The target is CDP-6-deoxy-L-threo-D-glycero-4-hexulose-3-dehydrase reductase from Pseudomonadota, possibly a single domain of it: MRVRLEPSGLGFDAEAGTTLLKSAEAAGIEMPSSCRNGTCRTCICHLVSGSIRHIIEWPGLSAEEKAEGWILPCVAEAQSDLTIDAPQTFSVF

The starting antibody Fv, numbered sequentially along its heavy chain (HC) and light chain (LC), is: VH: QVQLVQSGAEVRKPGASTKVSCKASGYTFTGPAMHWVRQAPGQGLEWMGIITFSFPLITYAQKLQGRVTMTRDTSTSTVYMELSSLRSEDTAVYYCARLEIFGPYRVIASEYWGQGTLVTVSS VL: QSVLTQPSSVSGTPGQRVTISCSGSSSNIGRNNVNWYQQLPGTAPKLLIYGNSNRASGVPDRFSGSKSGTSASLAISGLQSEDEADYYCAAGDDSRLAKVFGGGTKLTVL

Co-folded model of the target and the binder:
């Protein structure tokens, strides 16, 4: 599945069974992270289009934040092609 | 102010290995990555690979897969590039280049370069 | 053969404006920032332009960079004899998962 990051225009392939954070890192894209287990919210970004599944039952997001499209890439897997608003990302290449 | 100091020039025979060091000095070693770039005599720049520091990634140029290894020693602020099974076409100046992040929009470029290490492969 | 295409040489006389082109594809220049490096004979490359158009510290404002589509350009106005060097463009490449360089352009100041 394909992920597009805005505003940078960067993209990467989301691999099955892999979090968005790990898939981005495999493509040389740095995303903000700290705890990497869904609690600290450092990786928080906004899902513009598509669908994801958080792989933990209680990600560090309120019900309102989830409804508004906020996601935690460190514990999220893609379920479709995605567009994500992630202004703090860059490619190491 | 950051300086990258590389190990000295080497002469190797075909089939041997070379290991070039790149020691960082200055305020921090913590930039996001180090690239390695080589330049054969009279030729252009050729990217060899990257080792990242901010997350675990090491990636090599496809033509060098299986012959190149990049490692680091954080205790000495040193990065290493090892190239094995040397051929005459591996004769080049080898550069380490540190990636930096610029400005509020996180624009990146290789700002700091080592002085270069000449590796000559001859029989 | 380099992934990014540059002319092999350009020349100019002192005071002229010269440009160096850099042509790539959608997977590199089209989606990634272009950096430019100056290399004087016998020295390591030096960062000149980053992020398509930003001058590195200490670089005179007669150097400028631009990008349009899958191509980039380095312009040098008020050409001086010390500008004689090799110039390289570089960008990340999403399909190769690599950094890619142009083949380099030798600038001669006549």

Every structure and outcome here is computed, and no binding has been measured.

What happens with HC Leu57Phe, in CDR-H2, where the leucine only grazes the target's Glu25, Ala26, Gly28 and Phe93?

Prediction: The modelled interaction stays about the same. The phenylalanine rests against target Ala26, Ala27, Gly28, Val92 and Phe93, and HC Thr59 also reaches Phe93. There appears to be room for a nonpolar ring, but the extra contact brings no clear benefit, so the starting design remains the parent sequence.

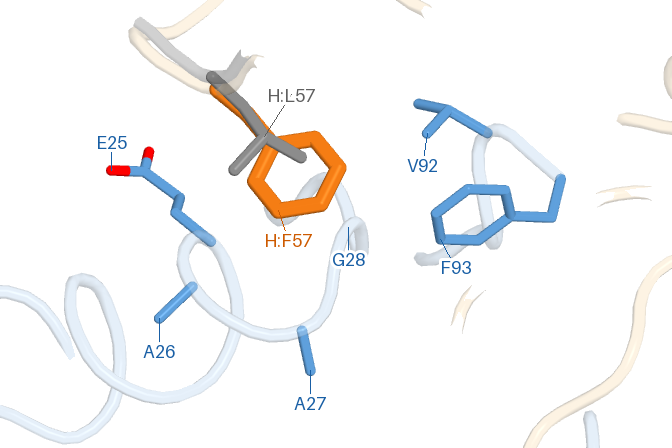
HC Leu57Phe, with the old side chain in gray, the new one in orange, and target residues, including Ala26, Val92 and Phe93, in blue. Here and below, any dashes link polar atoms that lie close in one sampled model; the text counts only contacts that most of the models share.

In CDR-H3, HC Ile108 lies against target Phe90. How does the candidate Ile108Trp fare?

Prediction: This replacement is expected to hurt and is dropped. Tryptophan hydrogen-bonds to the target's Ser91 backbone and touches Val92 in place of Phe90, while HC Leu57 and Thr59 gain contacts. However, HC His35 loses its hydrogen bond to the Val92 backbone, HC Pro32 leaves Phe90, and HC Phe55 leaves Ile29. The bulky ring probably nudges this stretch of the target out of position.

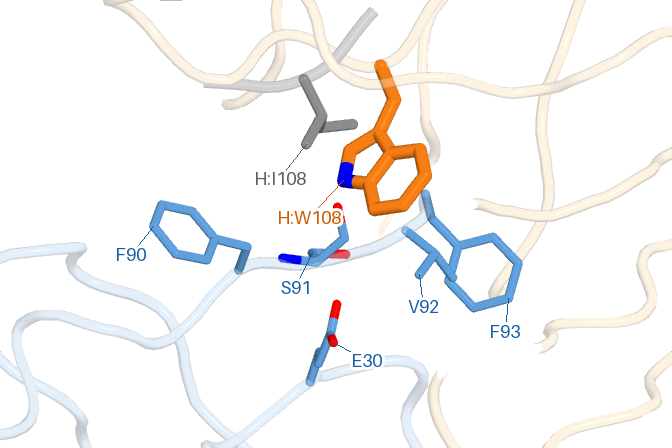
HC Ile108Trp beside target Phe90, Ser91, Val92 and Phe93.

What about LC Arg96Leu, at a CDR-L3 position that has no lasting contact with the target?

Prediction: Little changes in the modelled interaction, and the parent sequence stands. Leucine makes no steady contact either, although LC Lys99 picks up a hydrogen bond to the backbone of target Phe93. The side chain at LC 96 seems to contribute little.

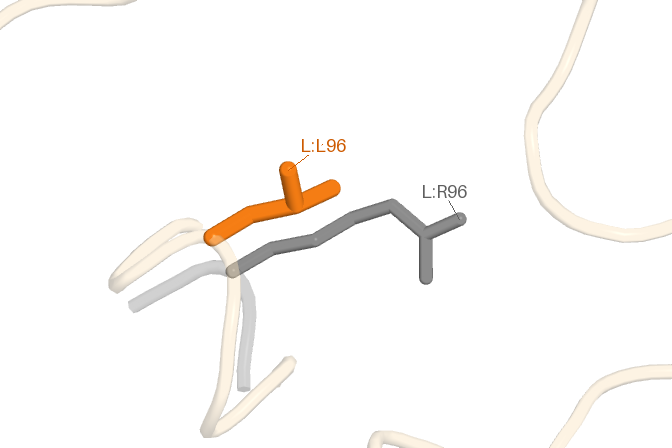
LC Arg96Leu, with no target residue near enough to be drawn.

HC Phe55, in CDR-H2, touches target Glu25, Gly28, Ile29, Glu30 and Val92. What does the added hydroxyl of Phe55Tyr do?

Prediction: The modelled interaction gets weaker, so phenylalanine stays. Tyrosine keeps Glu25 and Glu30 but loses Gly28, Ile29 and Val92, and the new hydrogen bond from LC Lys99 to the target's Phe93 backbone does not compensate. A hydroxyl is costly to bury without a partner, which may keep the ring from settling into the nonpolar part of this site.

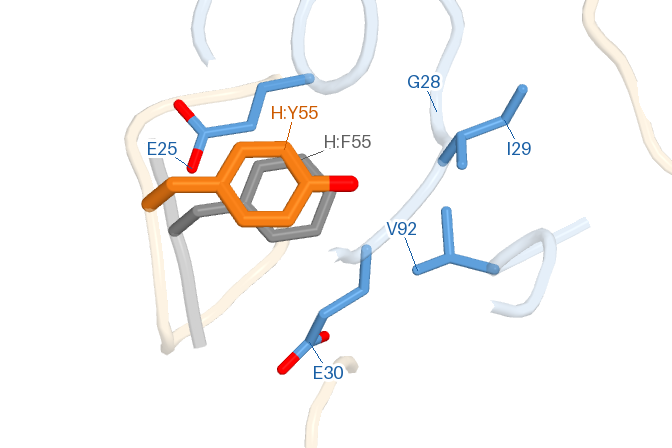
HC Phe55Tyr with target Glu25, Gly28, Ile29, Glu30 and Val92.

HC Leu57 makes only glancing contact with target Glu25, Ala26, Gly28 and Phe93. What follows when Leu57Gly removes its side chain?

Prediction: It is expected to hurt badly, and leucine is retained. The candidate cannot be placed reliably on the target, so its contacts are unknown. Glycine may take away useful nonpolar bulk or leave CDR-H2 too flexible. A residue can evidently matter more than its light contacts suggest.

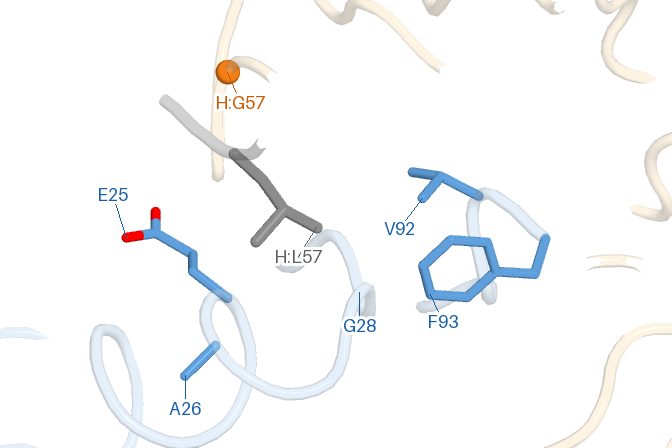
HC Leu57Gly near target Glu25, Ala26, Gly28, Val92 and Phe93.

What is the effect of HC Ser54Pro, given that this CDR-H2 serine hydrogen-bonds to target Glu30?

Prediction: The modelled interaction weakens, and the candidate is set aside. Proline has no hydrogen-bond donor and makes no steady target contact. Its neighbor HC Phe55 leaves Glu25, Gly28 and Ile29 and touches Arg36, while HC Thr59 reaches Phe93. The likely causes are the lost bond to Glu30 and a loop reshaped by proline's rigid ring.

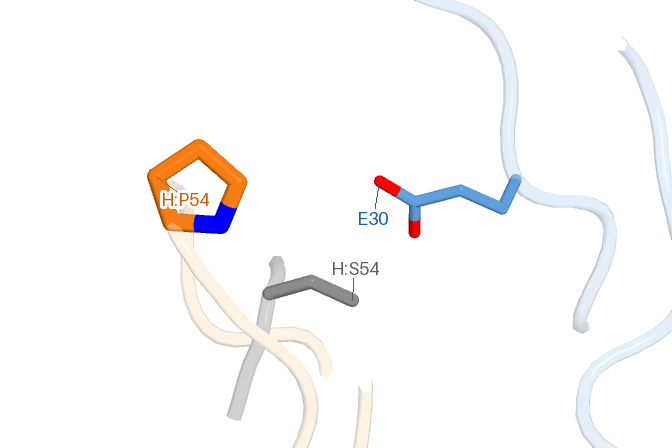
HC Ser54Pro and target Glu30.

How does HC Ile108Thr compare with the parent sequence, whose isoleucine contacts target Phe90?

Prediction: The modelled interaction gets stronger, and this candidate becomes the parent sequence. Threonine keeps the Phe90 contact and adds a hydrogen bond to the target's Ser91 backbone, while HC His35, Leu57 and Thr59 all settle against Phe93. Tryptophan also bonded to Ser91, so the advantage probably lies in doing so with a compact side chain that preserves the surrounding fit.

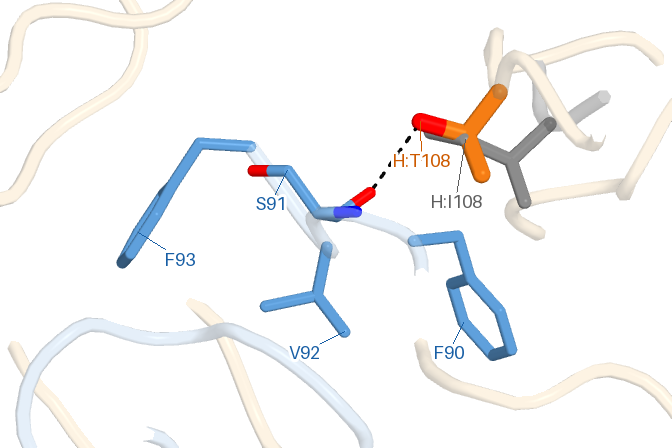
HC Ile108Thr alongside target Phe90, Ser91, Val92 and Phe93.

HC Leu99, at the base of CDR-H3, meets target Val92. What does Leu99Ser do?

Prediction: It is expected to make little difference and is not carried forward. Serine only brushes Val92, and HC Leu57 loses its contact with Phe93. The leucine may be dispensable because HC Ile50, Thr52 and Phe55 also surround Val92.

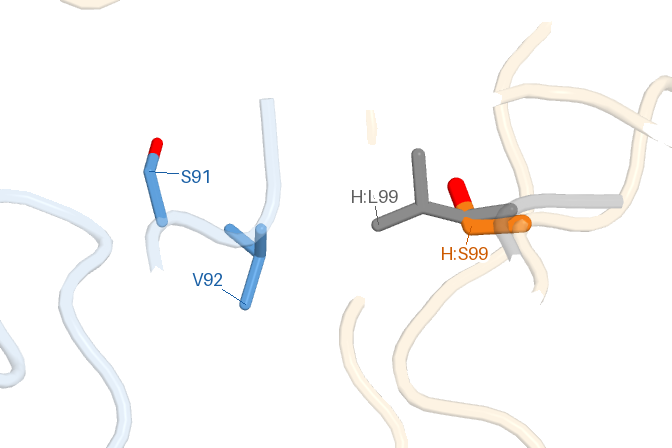
HC Leu99Ser next to target Ser91 and Val92.

In the current parent sequence, HC Leu57 sits against target Phe93. What comes of Leu57Tyr?

Prediction: The modelled interaction gets much weaker, and the replacement is discarded. Tyrosine touches target Glu25, Ala26, Gly28 and Phe93, and HC Arg106 gains a salt bridge with Glu30. Yet HC His35 and Ile50 lose Phe93, and HC Leu99 loses Val92. Since phenylalanine was tolerated, albeit in the earlier parent sequence, the hydroxyl is the likely source of the disturbance.

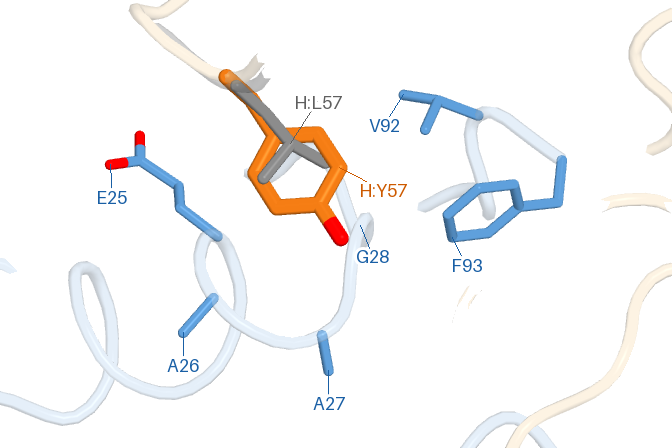
HC Leu57Tyr with target Glu25 through Gly28, Val92 and Phe93.

And HC Ile50Phe, where the CDR-H2 isoleucine contacts both Val92 and Phe93 of the target?

Prediction: This is expected to hurt severely, so isoleucine stays. No dependable bound arrangement emerges, leaving no contacts to explain the result. One plausible reading is that a rigid aromatic ring crowds the space that Val92 and Phe93 occupy.

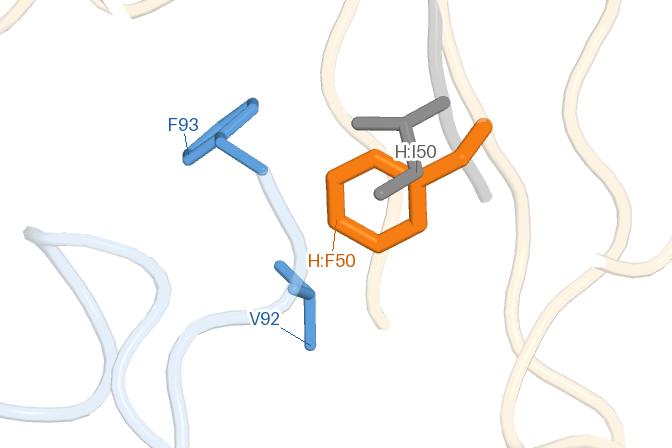
HC Ile50Phe, overlaid on the parent sequence's pose, with target Val92 and Phe93.

LC Leu97, in CDR-L3, touches target Ala27 and Phe93. How does Leu97Asn perform?

Prediction: The modelled interaction is weaker, and the parent sequence is kept. Asparagine only skims Ala26, Ala27 and Phe93. HC Leu57 and Thr59 also lose Phe93, and HC Thr108 loses Phe90. A polar amide is probably a poor match for these nonpolar target side chains, despite being close to leucine in size.

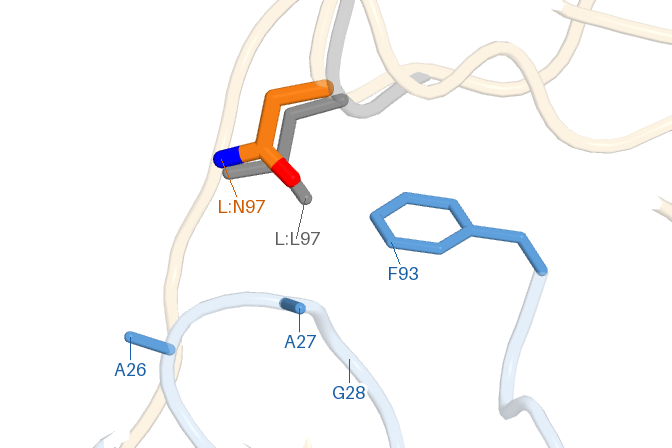
HC-adjacent replacement LC Leu97Asn near target Ala26, Ala27, Gly28 and Phe93.

What if LC Leu97Gly replaces that same leucine, the neighbor of target Ala27 and Phe93?

Prediction: Glycine is expected to hurt a great deal and is not adopted. Only a faint contact with Phe93 remains at this position. Again HC Leu57 and Thr59 lose Phe93 and HC Thr108 loses Phe90, although HC Ala33 now meets Val92. Both replacements suggest that the leucine's nonpolar bulk holds Phe93 against the heavy chain.

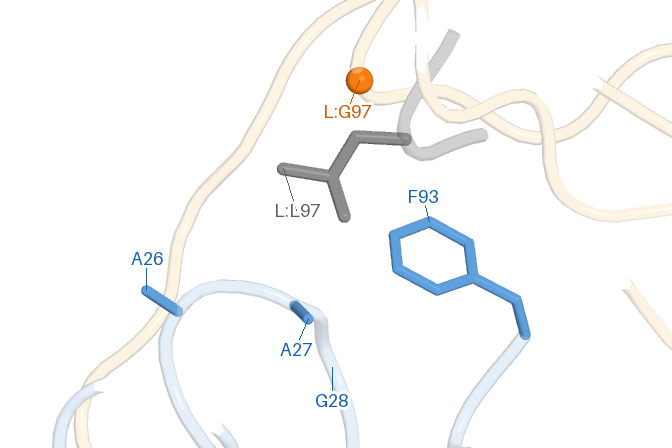
LC Leu97Gly near target Ala26, Ala27, Gly28 and Phe93.

What does HC Leu57His do at the position where leucine contacts target Phe93?

Prediction: The modelled interaction gets far weaker, with no trustworthy placement on the target, and leucine remains. Taken with phenylalanine, glycine and tyrosine, the result suggests that HC 57 needs a sizeable side chain free of polar groups.

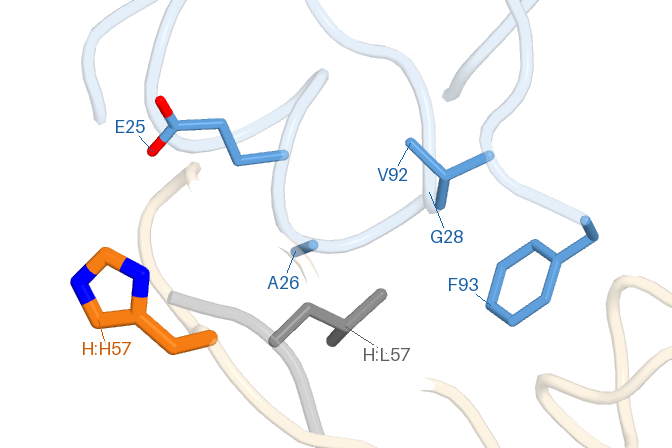
HC Leu57His beside target Glu25, Ala26, Gly28, Val92 and Phe93.

HC Ser54 offers a hydrogen bond to target Glu30. What is the result of Ser54His?

Prediction: This replacement is expected to help, and it joins HC Ile108Thr in the new parent sequence. Histidine retains a hydrogen bond to Glu30 and also lays its ring against that residue. Unlike proline, it can donate to the carboxylate, and its greater contact surface probably explains the gain over serine.

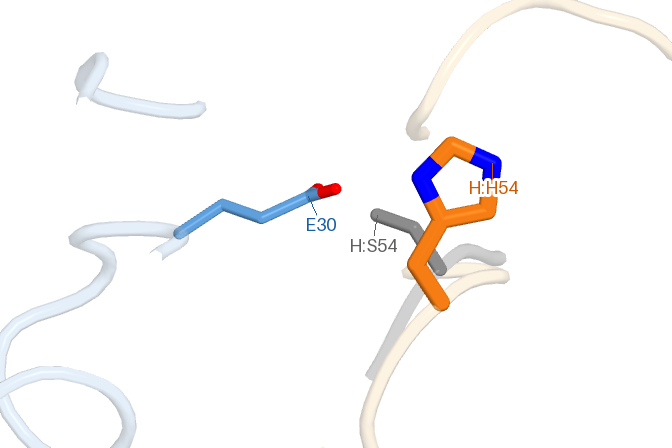
HC Ser54His and target Glu30.

In CDR-L1, LC Arg31 lies close to the target's Arg2, another positive charge. How does Arg31Leu turn out?

Prediction: The modelled interaction is essentially unchanged, so arginine is kept. Leucine removes the pairing of like charges but forms no steady contact of its own. Any repulsion here is probably mild, perhaps because water screens it.

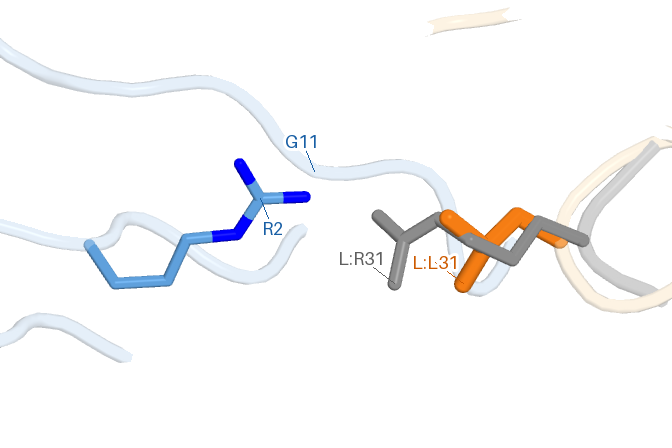
LC Arg31Leu with target Arg2 and Gly11.

What about LC Arg31Lys, which exchanges the arginine near target Arg2 for another basic residue?

Prediction: It is expected to hurt considerably and is rejected. Lysine still sits near Arg2, while HC His35 and Thr59 lose Phe93 and HC Leu99 loses Val92. The local contacts do not explain why so conservative a replacement has these distant effects when leucine is tolerated.

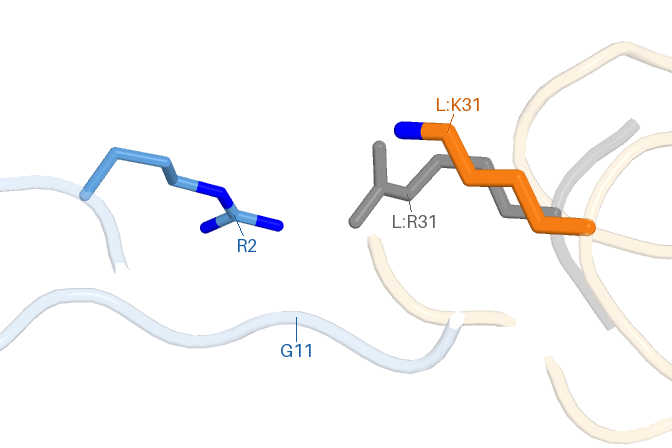
LC Arg31Lys with target Arg2 and Gly11.

With HC His54 and Thr108 in place, HC Phe55 contacts target Glu25, Gly28, Glu30 and Val92. How does Phe55Tyr fare in this setting?

Prediction: The modelled interaction again gets weaker, and phenylalanine is retained. Tyrosine touches Glu25 and Glu30 but gives up Gly28 and Val92. Seeing this in two different parent sequences supports the inference that the hydroxyl does not suit the site.

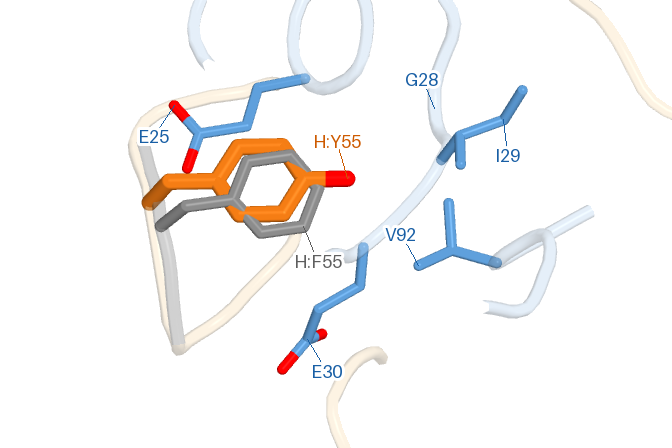
HC Phe55Tyr among target Glu25, Gly28, Ile29, Glu30 and Val92.

The best design overall carries HC Ser54His/Ile108Thr. Its interface is modelled with confidence, and its predicted interaction is much stronger than that of the starting design.

Its sequence is: VH: QVQLVQSGAEVRKPGASTKVSCKASGYTFTGPAMHWVRQAPGQGLEWMGIITFHFPLITYAQKLQGRVTMTRDTSTSTVYMELSSLRSEDTAVYYCARLEIFGPYRVTASEYWGQGTLVTVSS VL: QSVLTQPSSVSGTPGQRVTISCSGSSSNIGRNNVNWYQQLPGTAPKLLIYGNSNRASGVPDRFSGSKSGTSASLAISGLQSEDEADYYCAAGDDSRLAKVFGGGTKLTVL

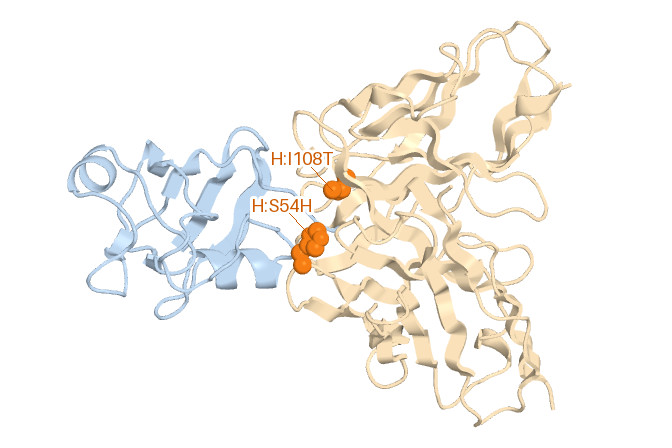
The final complex, with the target in pale blue, the antibody in pale orange, and the side chains of HC Ser54His/Ile108Thr as orange spheres.

What does this target want from a binder?

The predictions favor a close, largely nonpolar fit around the target's Phe90, Val92 and Phe93. HC Pro32, Ile101, Arg106 and Thr108 meet Phe90, and HC Ile50, Thr52, Phe55 and Leu99 meet Val92. Phe93 is enclosed by HC His35, Trp47, Ile50, Leu57 and Thr59, together with LC Leu97. Among the residues tried, the preferences are isoleucine at HC 50, phenylalanine at HC 55, leucine or phenylalanine at HC 57, and leucine at LC 97.

Polar groups are favored where they have a partner and fit the space: a compact threonine at HC 108 for the Ser91 backbone, and histidine at HC 54 for Glu30. HC His35 and Arg106, never varied, add hydrogen bonds to the Val92 backbone and to Gln88.

The predictions disfavor large rings at HC 50 and 108, proline at HC 54, tyrosine at HC 55, glycine or polar side chains at HC 57 and LC 97, and lysine at LC 31. Serine at HC 99 and leucine at LC 31 or 96 are tolerated without benefit. A new contact is not enough in itself, and it seems to pay only when the fit around the target's C-terminal residues survives.